The target is EKC/KEOPS complex subunit cgi121 from Schizosaccharomyces pombe.

Target sequence: MILPLFPETQVHVFVYENVSNCAAIHEQLISQNPIYDYAFLDAATILYKKQVYSAIIRALEDRRDEQMKTKTIHSEVILSLSPKTEISSAFRQFSMTKKSKNIVVVKIDSKLTEEEEFERLDKLVEGNRVEFSDEELQKLIDFKVLKKNYKLDPSTLENPLASILSSIALRGYS

Starting nanobody, numbered sequentially along the chain: QVQLVESGGGLVQAGGSLRLSCAASGRTFSGYAMAWFRRAPGKEREFVAAISWRGGSTFYTDSVKGRFTISRDHAKNTVSLQMNSLRPEDTAVYYCAAEPGYSLFDTASEYDYWGQGTRVTVSA

Folding the sequences together gives this model.
């Protein structure tokens, strides 16, 4: 996918359900294996496509403006999902863990087509690819986790998208 | 009740200028990205320009780059479109739009709030 503001930056987003090897992937991420240079998110924390795209665009804006807080663009995406500035909280709340069952995987600065990137990623992830869509994400979300991560109350649960996206945008400026 | 109200449209000769304004009411849009779209007679709505909530990121469709400038004023809760070197093909109804977070999409379906539009006619 090409984002209008960043036309030279190719982005791919994949969703996997029923992933059996999250612990093995997690070990590779800790070891900083360059083959695993993606953002691995817990799908239990992601309800909307716009949630992921907002974090990607914020991370790319911060890179352009030399305001990144983390070492890589993929780790910056994880931070950018958080309504708070604390890096360790963001990773605890949004990153794939050894216990994750479903994941969202982001590749930024891809030099491959979506199909080519998928072929590489599919060798790393033992699970079933599903469409990156609001319909599929809604099947994988944990609403208790979502409410806690974004401090949603009953009034915001009628339209949580606006609250979530505003939190991502306003982080550090409210 | 959230409302977006466009103003500043009118009739102008080719080569002229207009400044469109969009006033937001019912809430602050400090966490919202803002955009302008247009619809020419008999055509689909097309993207014109967008500005992020921080005001530091702007994006333009190719046909208006260098001629149009989007800006915003958080204190007045407004977004503006300065249109210079107008051409007959710029004739359209111009719509202000908003979405929470950012406005980096050039697709109308991504925007939640819309104004009713202001007509711009550019005569030859």

All structures and binding effects described here come from computation, not measurement.

## Candidate 1: positions 54 and 105

Tyrosine in place of Arg54 in the binder's CDR2, with isoleucine in place of Phe105 in CDR3, is predicted to impair binding. Neither this candidate nor the starting design can be placed reliably on the target, so contacts offer no explanation. The starting design remains the current lead.

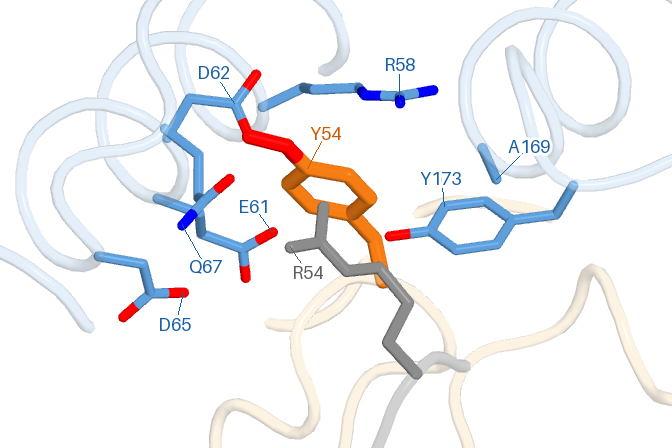
Tyrosine (orange) in place of binder Arg54 (gray), with target residues including Arg58, Glu61, Asp62 and Asp65 in blue. Throughout, dashed lines are the polar contacts of just the one model drawn; the text counts only contacts that most of the models share.

## Candidate 2: positions 27 and 31

With phenylalanine in place of Arg27 and serine in place of Gly31, both in CDR1, computed binding stays about level. The binder's placement is still uncertain, and neither edit is kept.

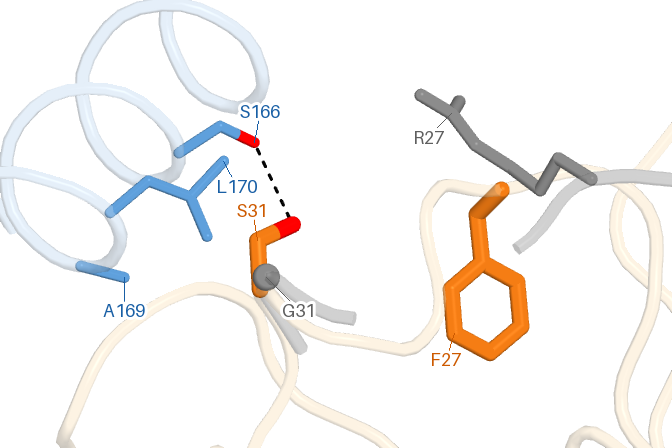
Phenylalanine and serine in place of binder Arg27 and Gly31, with target Ser166, Ala169 and Leu170.

## Candidate 3: positions 30 and 50

Lysine in place of Ser30 in CDR1 and threonine in place of Ala50 in CDR2 are predicted to improve binding greatly. The model now settles on a defined complex. Binder Lys30 rests against target Leu170, a contact its long aliphatic stem can support, while binder Thr50 only grazes target Leu5. Neither edit is tested alone, so the gain belongs to the pair. This becomes the current lead.

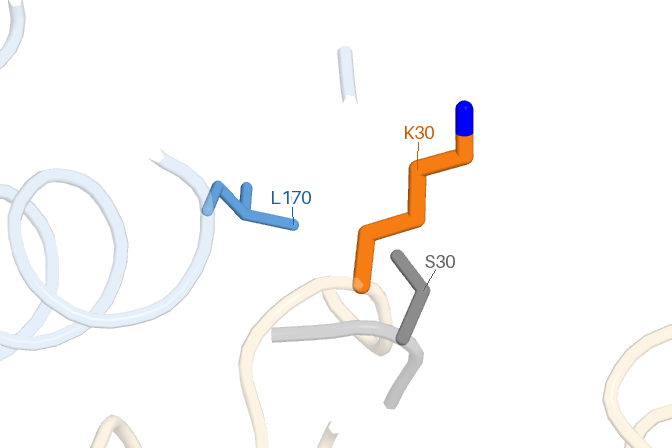
Lysine in place of binder Ser30, with target Leu170.

## Candidate 4: positions 56 and 99

Serine in place of Gly56 in CDR2 and glutamine in place of Glu99 in CDR3 leave predicted binding essentially unchanged. The serine retains the backbone hydrogen bond to target Arg64 and adds a hydrogen bond to target Glu61. The neutral glutamine gives up a salt bridge with target Lys50. Other contacts shift too, and gains may offset losses. The current lead stands.

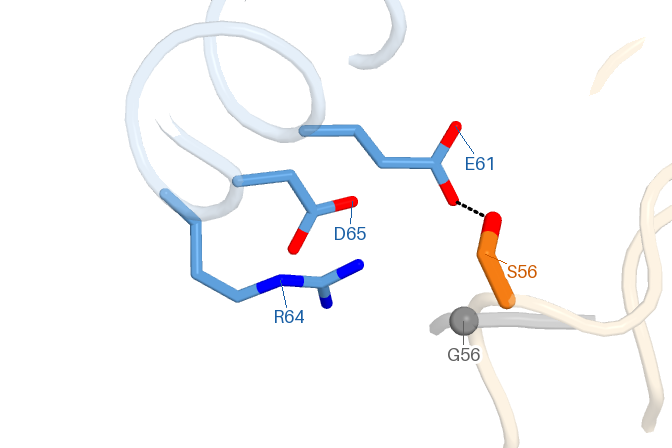
Serine in place of binder Gly56, with target Glu61, Arg64 and Asp65.

## Candidate 5: positions 59 and 103

With tyrosine in place of Phe59 in CDR2 and glutamine in place of Ser103 in CDR3, computed binding goes down sharply. Either aromatic ring lies against target Pro4. Whereas the serine only brushes target Leu5, the glutamine presses against target Lys50 and hydrogen bonds to its backbone and to target Ser54.

Elsewhere, binder Lys30, Arg54 and Pro100 lose their packing against target Leu170, Glu61 and Leu165, respectively. The longer glutamine may shift the binder, although its effect is not isolated. Both edits are dropped.

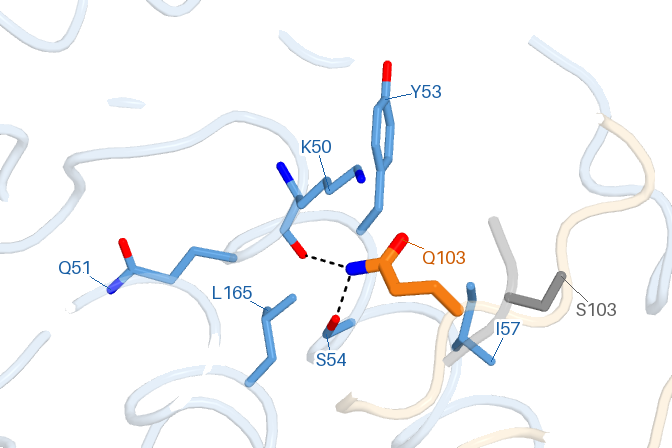
Glutamine in place of binder Ser103, with target residues including Lys50, Tyr53 and Ser54.

## Candidate 6: position 57

Alanine in place of Ser57 in CDR2 makes little difference to computed binding. Removing the hydroxyl costs hydrogen bonds to target Glu61 and Arg64. In exchange, the alanine meets target Leu5 and binder Leu104 reaches target Ile57, so nonpolar contact may compensate. The current lead keeps its serine.

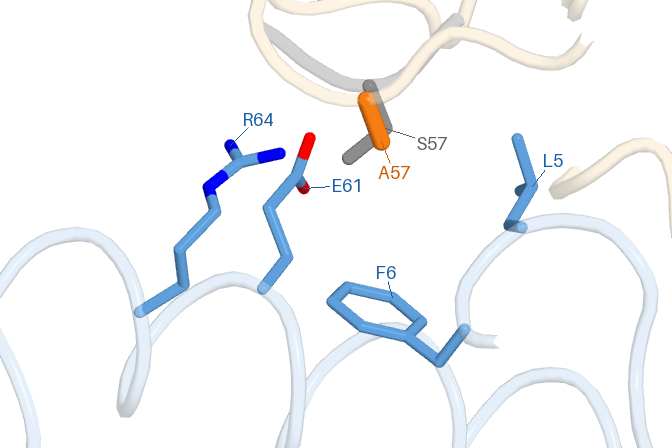
Alanine in place of binder Ser57, with target Leu5, Phe6, Glu61 and Arg64.

## Candidate 7: positions 56 and 103

The binder takes glutamate in place of Gly56 and alanine in place of Ser103, and predicted binding holds roughly steady. The backbone hydrogen bond from position 56 to target Arg64 survives, and the alanine, like the serine, just skims target Leu5. However, the glutamate sits near the like charge of target Asp65, and binder Ser52 and Arg54 lose hydrogen bonds to target Glu61 and Gln67. The contacts do not explain why this costs so little. Neither edit is retained.

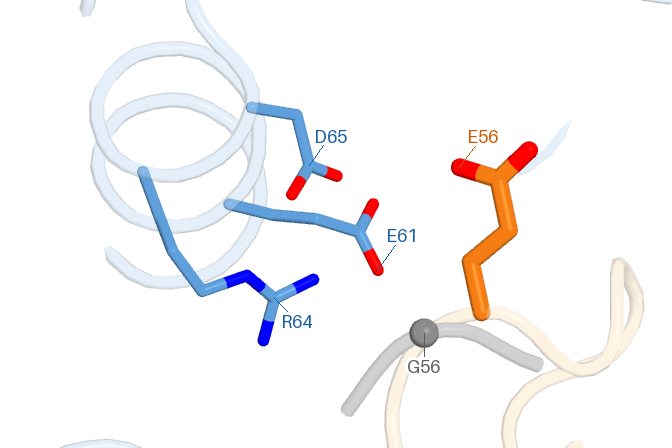
Glutamate in place of binder Gly56, with target Glu61, Arg64 and Asp65.

## Candidate 8: positions 57 and 103

Aspartate in place of Ser57 and alanine in place of Ser103 are predicted to impair the nanobody's binding severely. The complex is no longer modelled reliably. Because the same alanine is tolerated in candidate 7, suspicion falls on the aspartate, which may repel target Glu61 where serine offers a hydrogen bond. The current lead is unchanged.

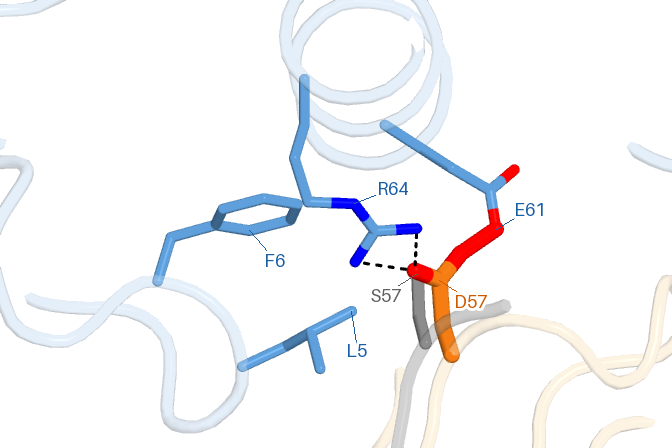
Aspartate in place of binder Ser57, with target Leu5, Phe6, Glu61 and Arg64.

## Candidate 9: position 104

With isoleucine in place of Leu104 in CDR3, computed binding goes up. The leucine lies against target Lys50 and Tyr53, and the isoleucine keeps both contacts while adding target Ile57. The two side chains are the same size, which suggests that branching nearer the backbone suits this helical surface. This candidate becomes the current lead.

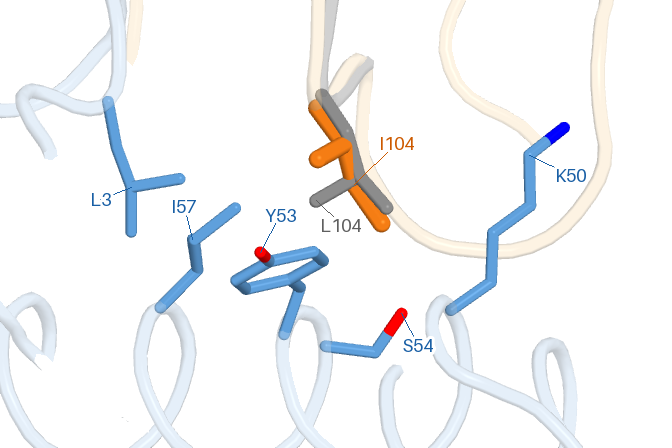
Isoleucine in place of binder Leu104, with target residues including Lys50, Tyr53 and Ile57.

## Candidate 10: position 104

Valine in place of binder Ile104 is predicted to improve binding. The valine keeps contact with target Tyr53 but lets go of target Lys50 and Ile57, while binder Phe105 now settles against that lysine. Reaching target Ile57 is therefore unlikely to be what matters. A compact, beta-branched residue may instead shape the loop and leave room for its neighbour. Valine is carried into the current lead.

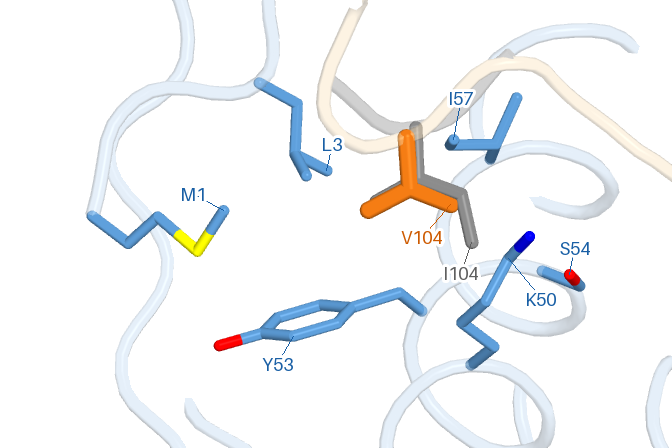
Valine in place of binder Ile104, with target residues including Lys50, Tyr53 and Ile57.

## Candidate 11: positions 52, 103 and 104

Asparagine in place of Ser52 in CDR2, alanine in place of Ser103 and leucine in place of Val104 send computed binding far down. Binder Ser52 hydrogen bonds to target Glu61, which the asparagine hardly contacts. The alanine loses the serine's light contact with target Leu5 and Ile57.

The leucine spreads across target Lys50, Tyr53 and Ile57, but binder Phe105 leaves target Lys50 and binder Tyr102 leaves target Leu5. Any of the three edits could contribute, and none is kept.

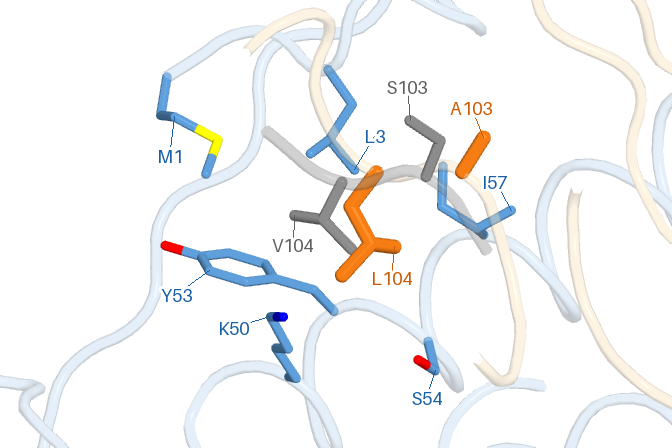
Leucine and alanine in place of binder Val104 and Ser103, with target residues including Lys50, Tyr53 and Ile57.

## Candidate 12: position 57

Alanine in place of binder Ser57, now alongside Val104, is predicted to impair binding. Hydrogen bonds to target Glu61 and Arg64 give way to contact with target Phe6. Some packing appears elsewhere, but binder Pro100 loses target Leu165. This edit is neutral in candidate 6, so whether packing can replace the hydroxyl seems to depend on the rest of the interface. The serine stays.

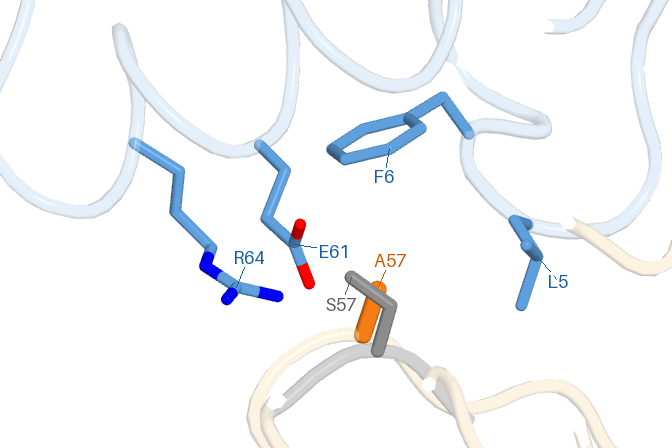
Alanine in place of binder Ser57, with target Leu5, Phe6, Glu61 and Arg64.

## Candidate 13: positions 57 and 104

When the binder has alanine in place of Ser57 and isoleucine in place of Val104, computed binding goes down. The alanine nestles against target Leu5, Phe6 and Glu61 and bonds to that glutamate through its backbone, but the hydrogen bond to target Arg64 is gone. The isoleucine reaches target Lys50, which loses both its contact with binder Phe105 and its salt bridge with binder Glu99. Each edit alone is also disfavored relative to the current lead, which stands.

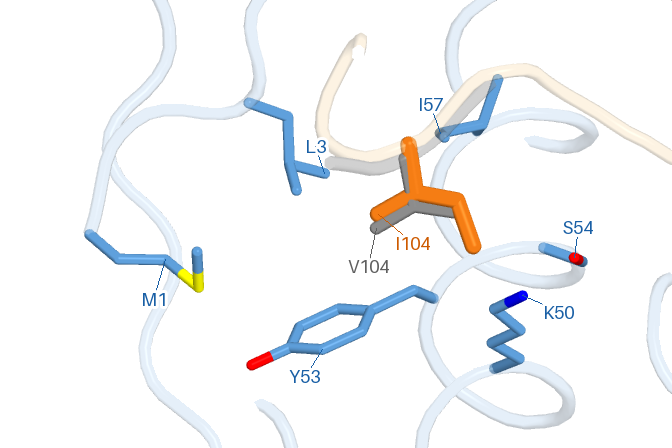
Isoleucine in place of binder Val104, with target residues including Lys50 and Tyr53.

## Candidate 14: positions 57, 103 and 104

Asparagine in place of Ser57, alanine in place of Ser103 and leucine in place of Val104 are predicted to impair the nanobody's binding greatly. The asparagine touches target Leu5 and Phe6 and keeps a hydrogen bond to target Arg64, but not to target Glu61. The leucine adds contact with target Lys50, while binder Phe105 moves from there to target Leu3. This fits crowding at position 104, though the edits cannot be separated. All are discarded.

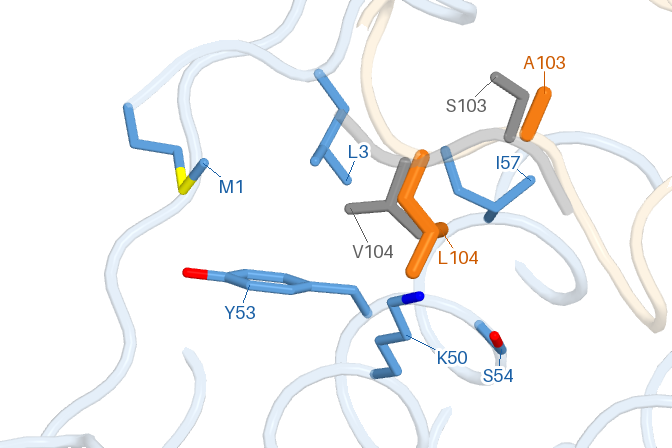
Leucine and alanine in place of binder Val104 and Ser103, with target residues including Leu3, Lys50 and Tyr53.

## Candidate 15: position 103

With alanine in place of binder Ser103 as the only edit, computed binding goes down steeply. The serine makes only glancing contact with target Leu5 and Ile57, while the alanine forms a backbone hydrogen bond to target Ser54. Binder Trp53 gains contact with target Ala169, but binder Lys30, Arg54 and Tyr102 lose packing against target Leu170, Glu61 and Leu5, respectively.

The serine may help hold CDR3 in shape, though candidate 7 suggests this need varies with the surrounding sequence. Its loss could account for much of the decline in candidates 11 and 14. The edit is not kept.

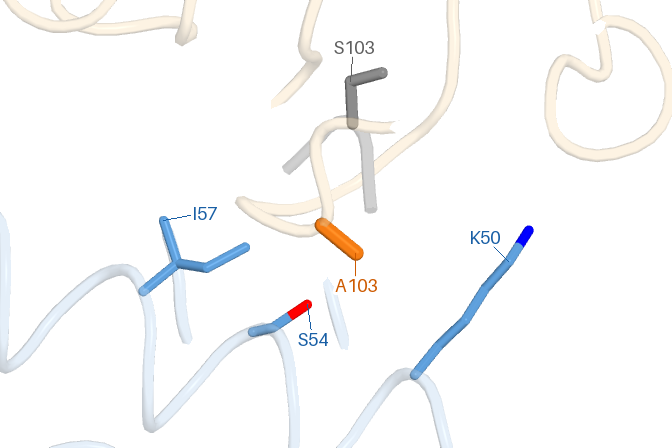
Alanine in place of binder Ser103, with target Lys50, Ser54 and Ile57.

## The resulting design

Candidate 10 is the best overall, with far better predicted binding than the start. It carries lysine in place of Ser30, threonine in place of Ala50 and valine in place of Leu104.

Final sequence: QVQLVESGGGLVQAGGSLRLSCAASGRTFKGYAMAWFRRAPGKEREFVATISWRGGSTFYTDSVKGRFTISRDHAKNTVSLQMNSLRPEDTAVYYCAAEPGYSVFDTASEYDYWGQGTRVTVSA

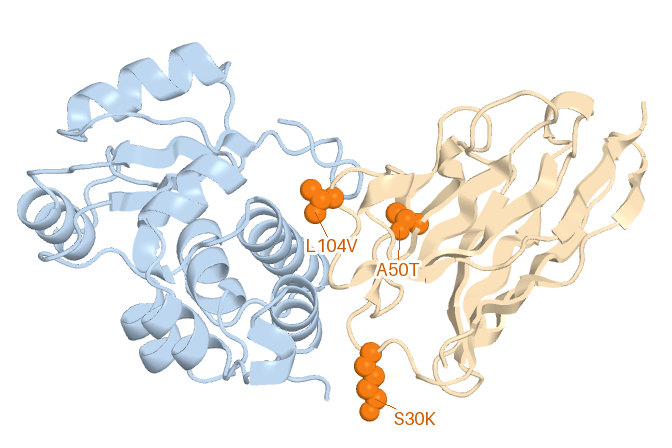
The whole final complex, with the target pale blue, the binder pale orange and side chains that differ from the start as orange spheres.

## What the predictions favor

Around target Glu61 and Arg64, the predictions favor small hydrogen-bonding side chains, namely serine at binder positions 52 and 57. Binder Arg54 complements the acidic surface through salt bridges with target Glu61, Asp62 and Asp65, while binder Glu99 and Glu110 pair with target Lys50. These charged positions are never tested singly.

Aromatic residues supply much of the modelled packing. Binder Tyr102 spans target Leu5, Ala169 and the helix from Ser54 to Glu61. Binder Trp53 covers target Leu170 and Tyr173, and binder Phe105 meets target Met1, Lys50 and Tyr53. Binder Lys30 and Thr50 are favored as a pair, as is a compact valine at 104, facing target Tyr53, with serine retained at 103.

In this design, the predictions argue against larger aliphatic residues at binder position 104 and alanine at 57 or 103. Aspartate or asparagine at 57, asparagine at 52 and glutamine at 103 also look worth avoiding, although that evidence comes only from combined edits.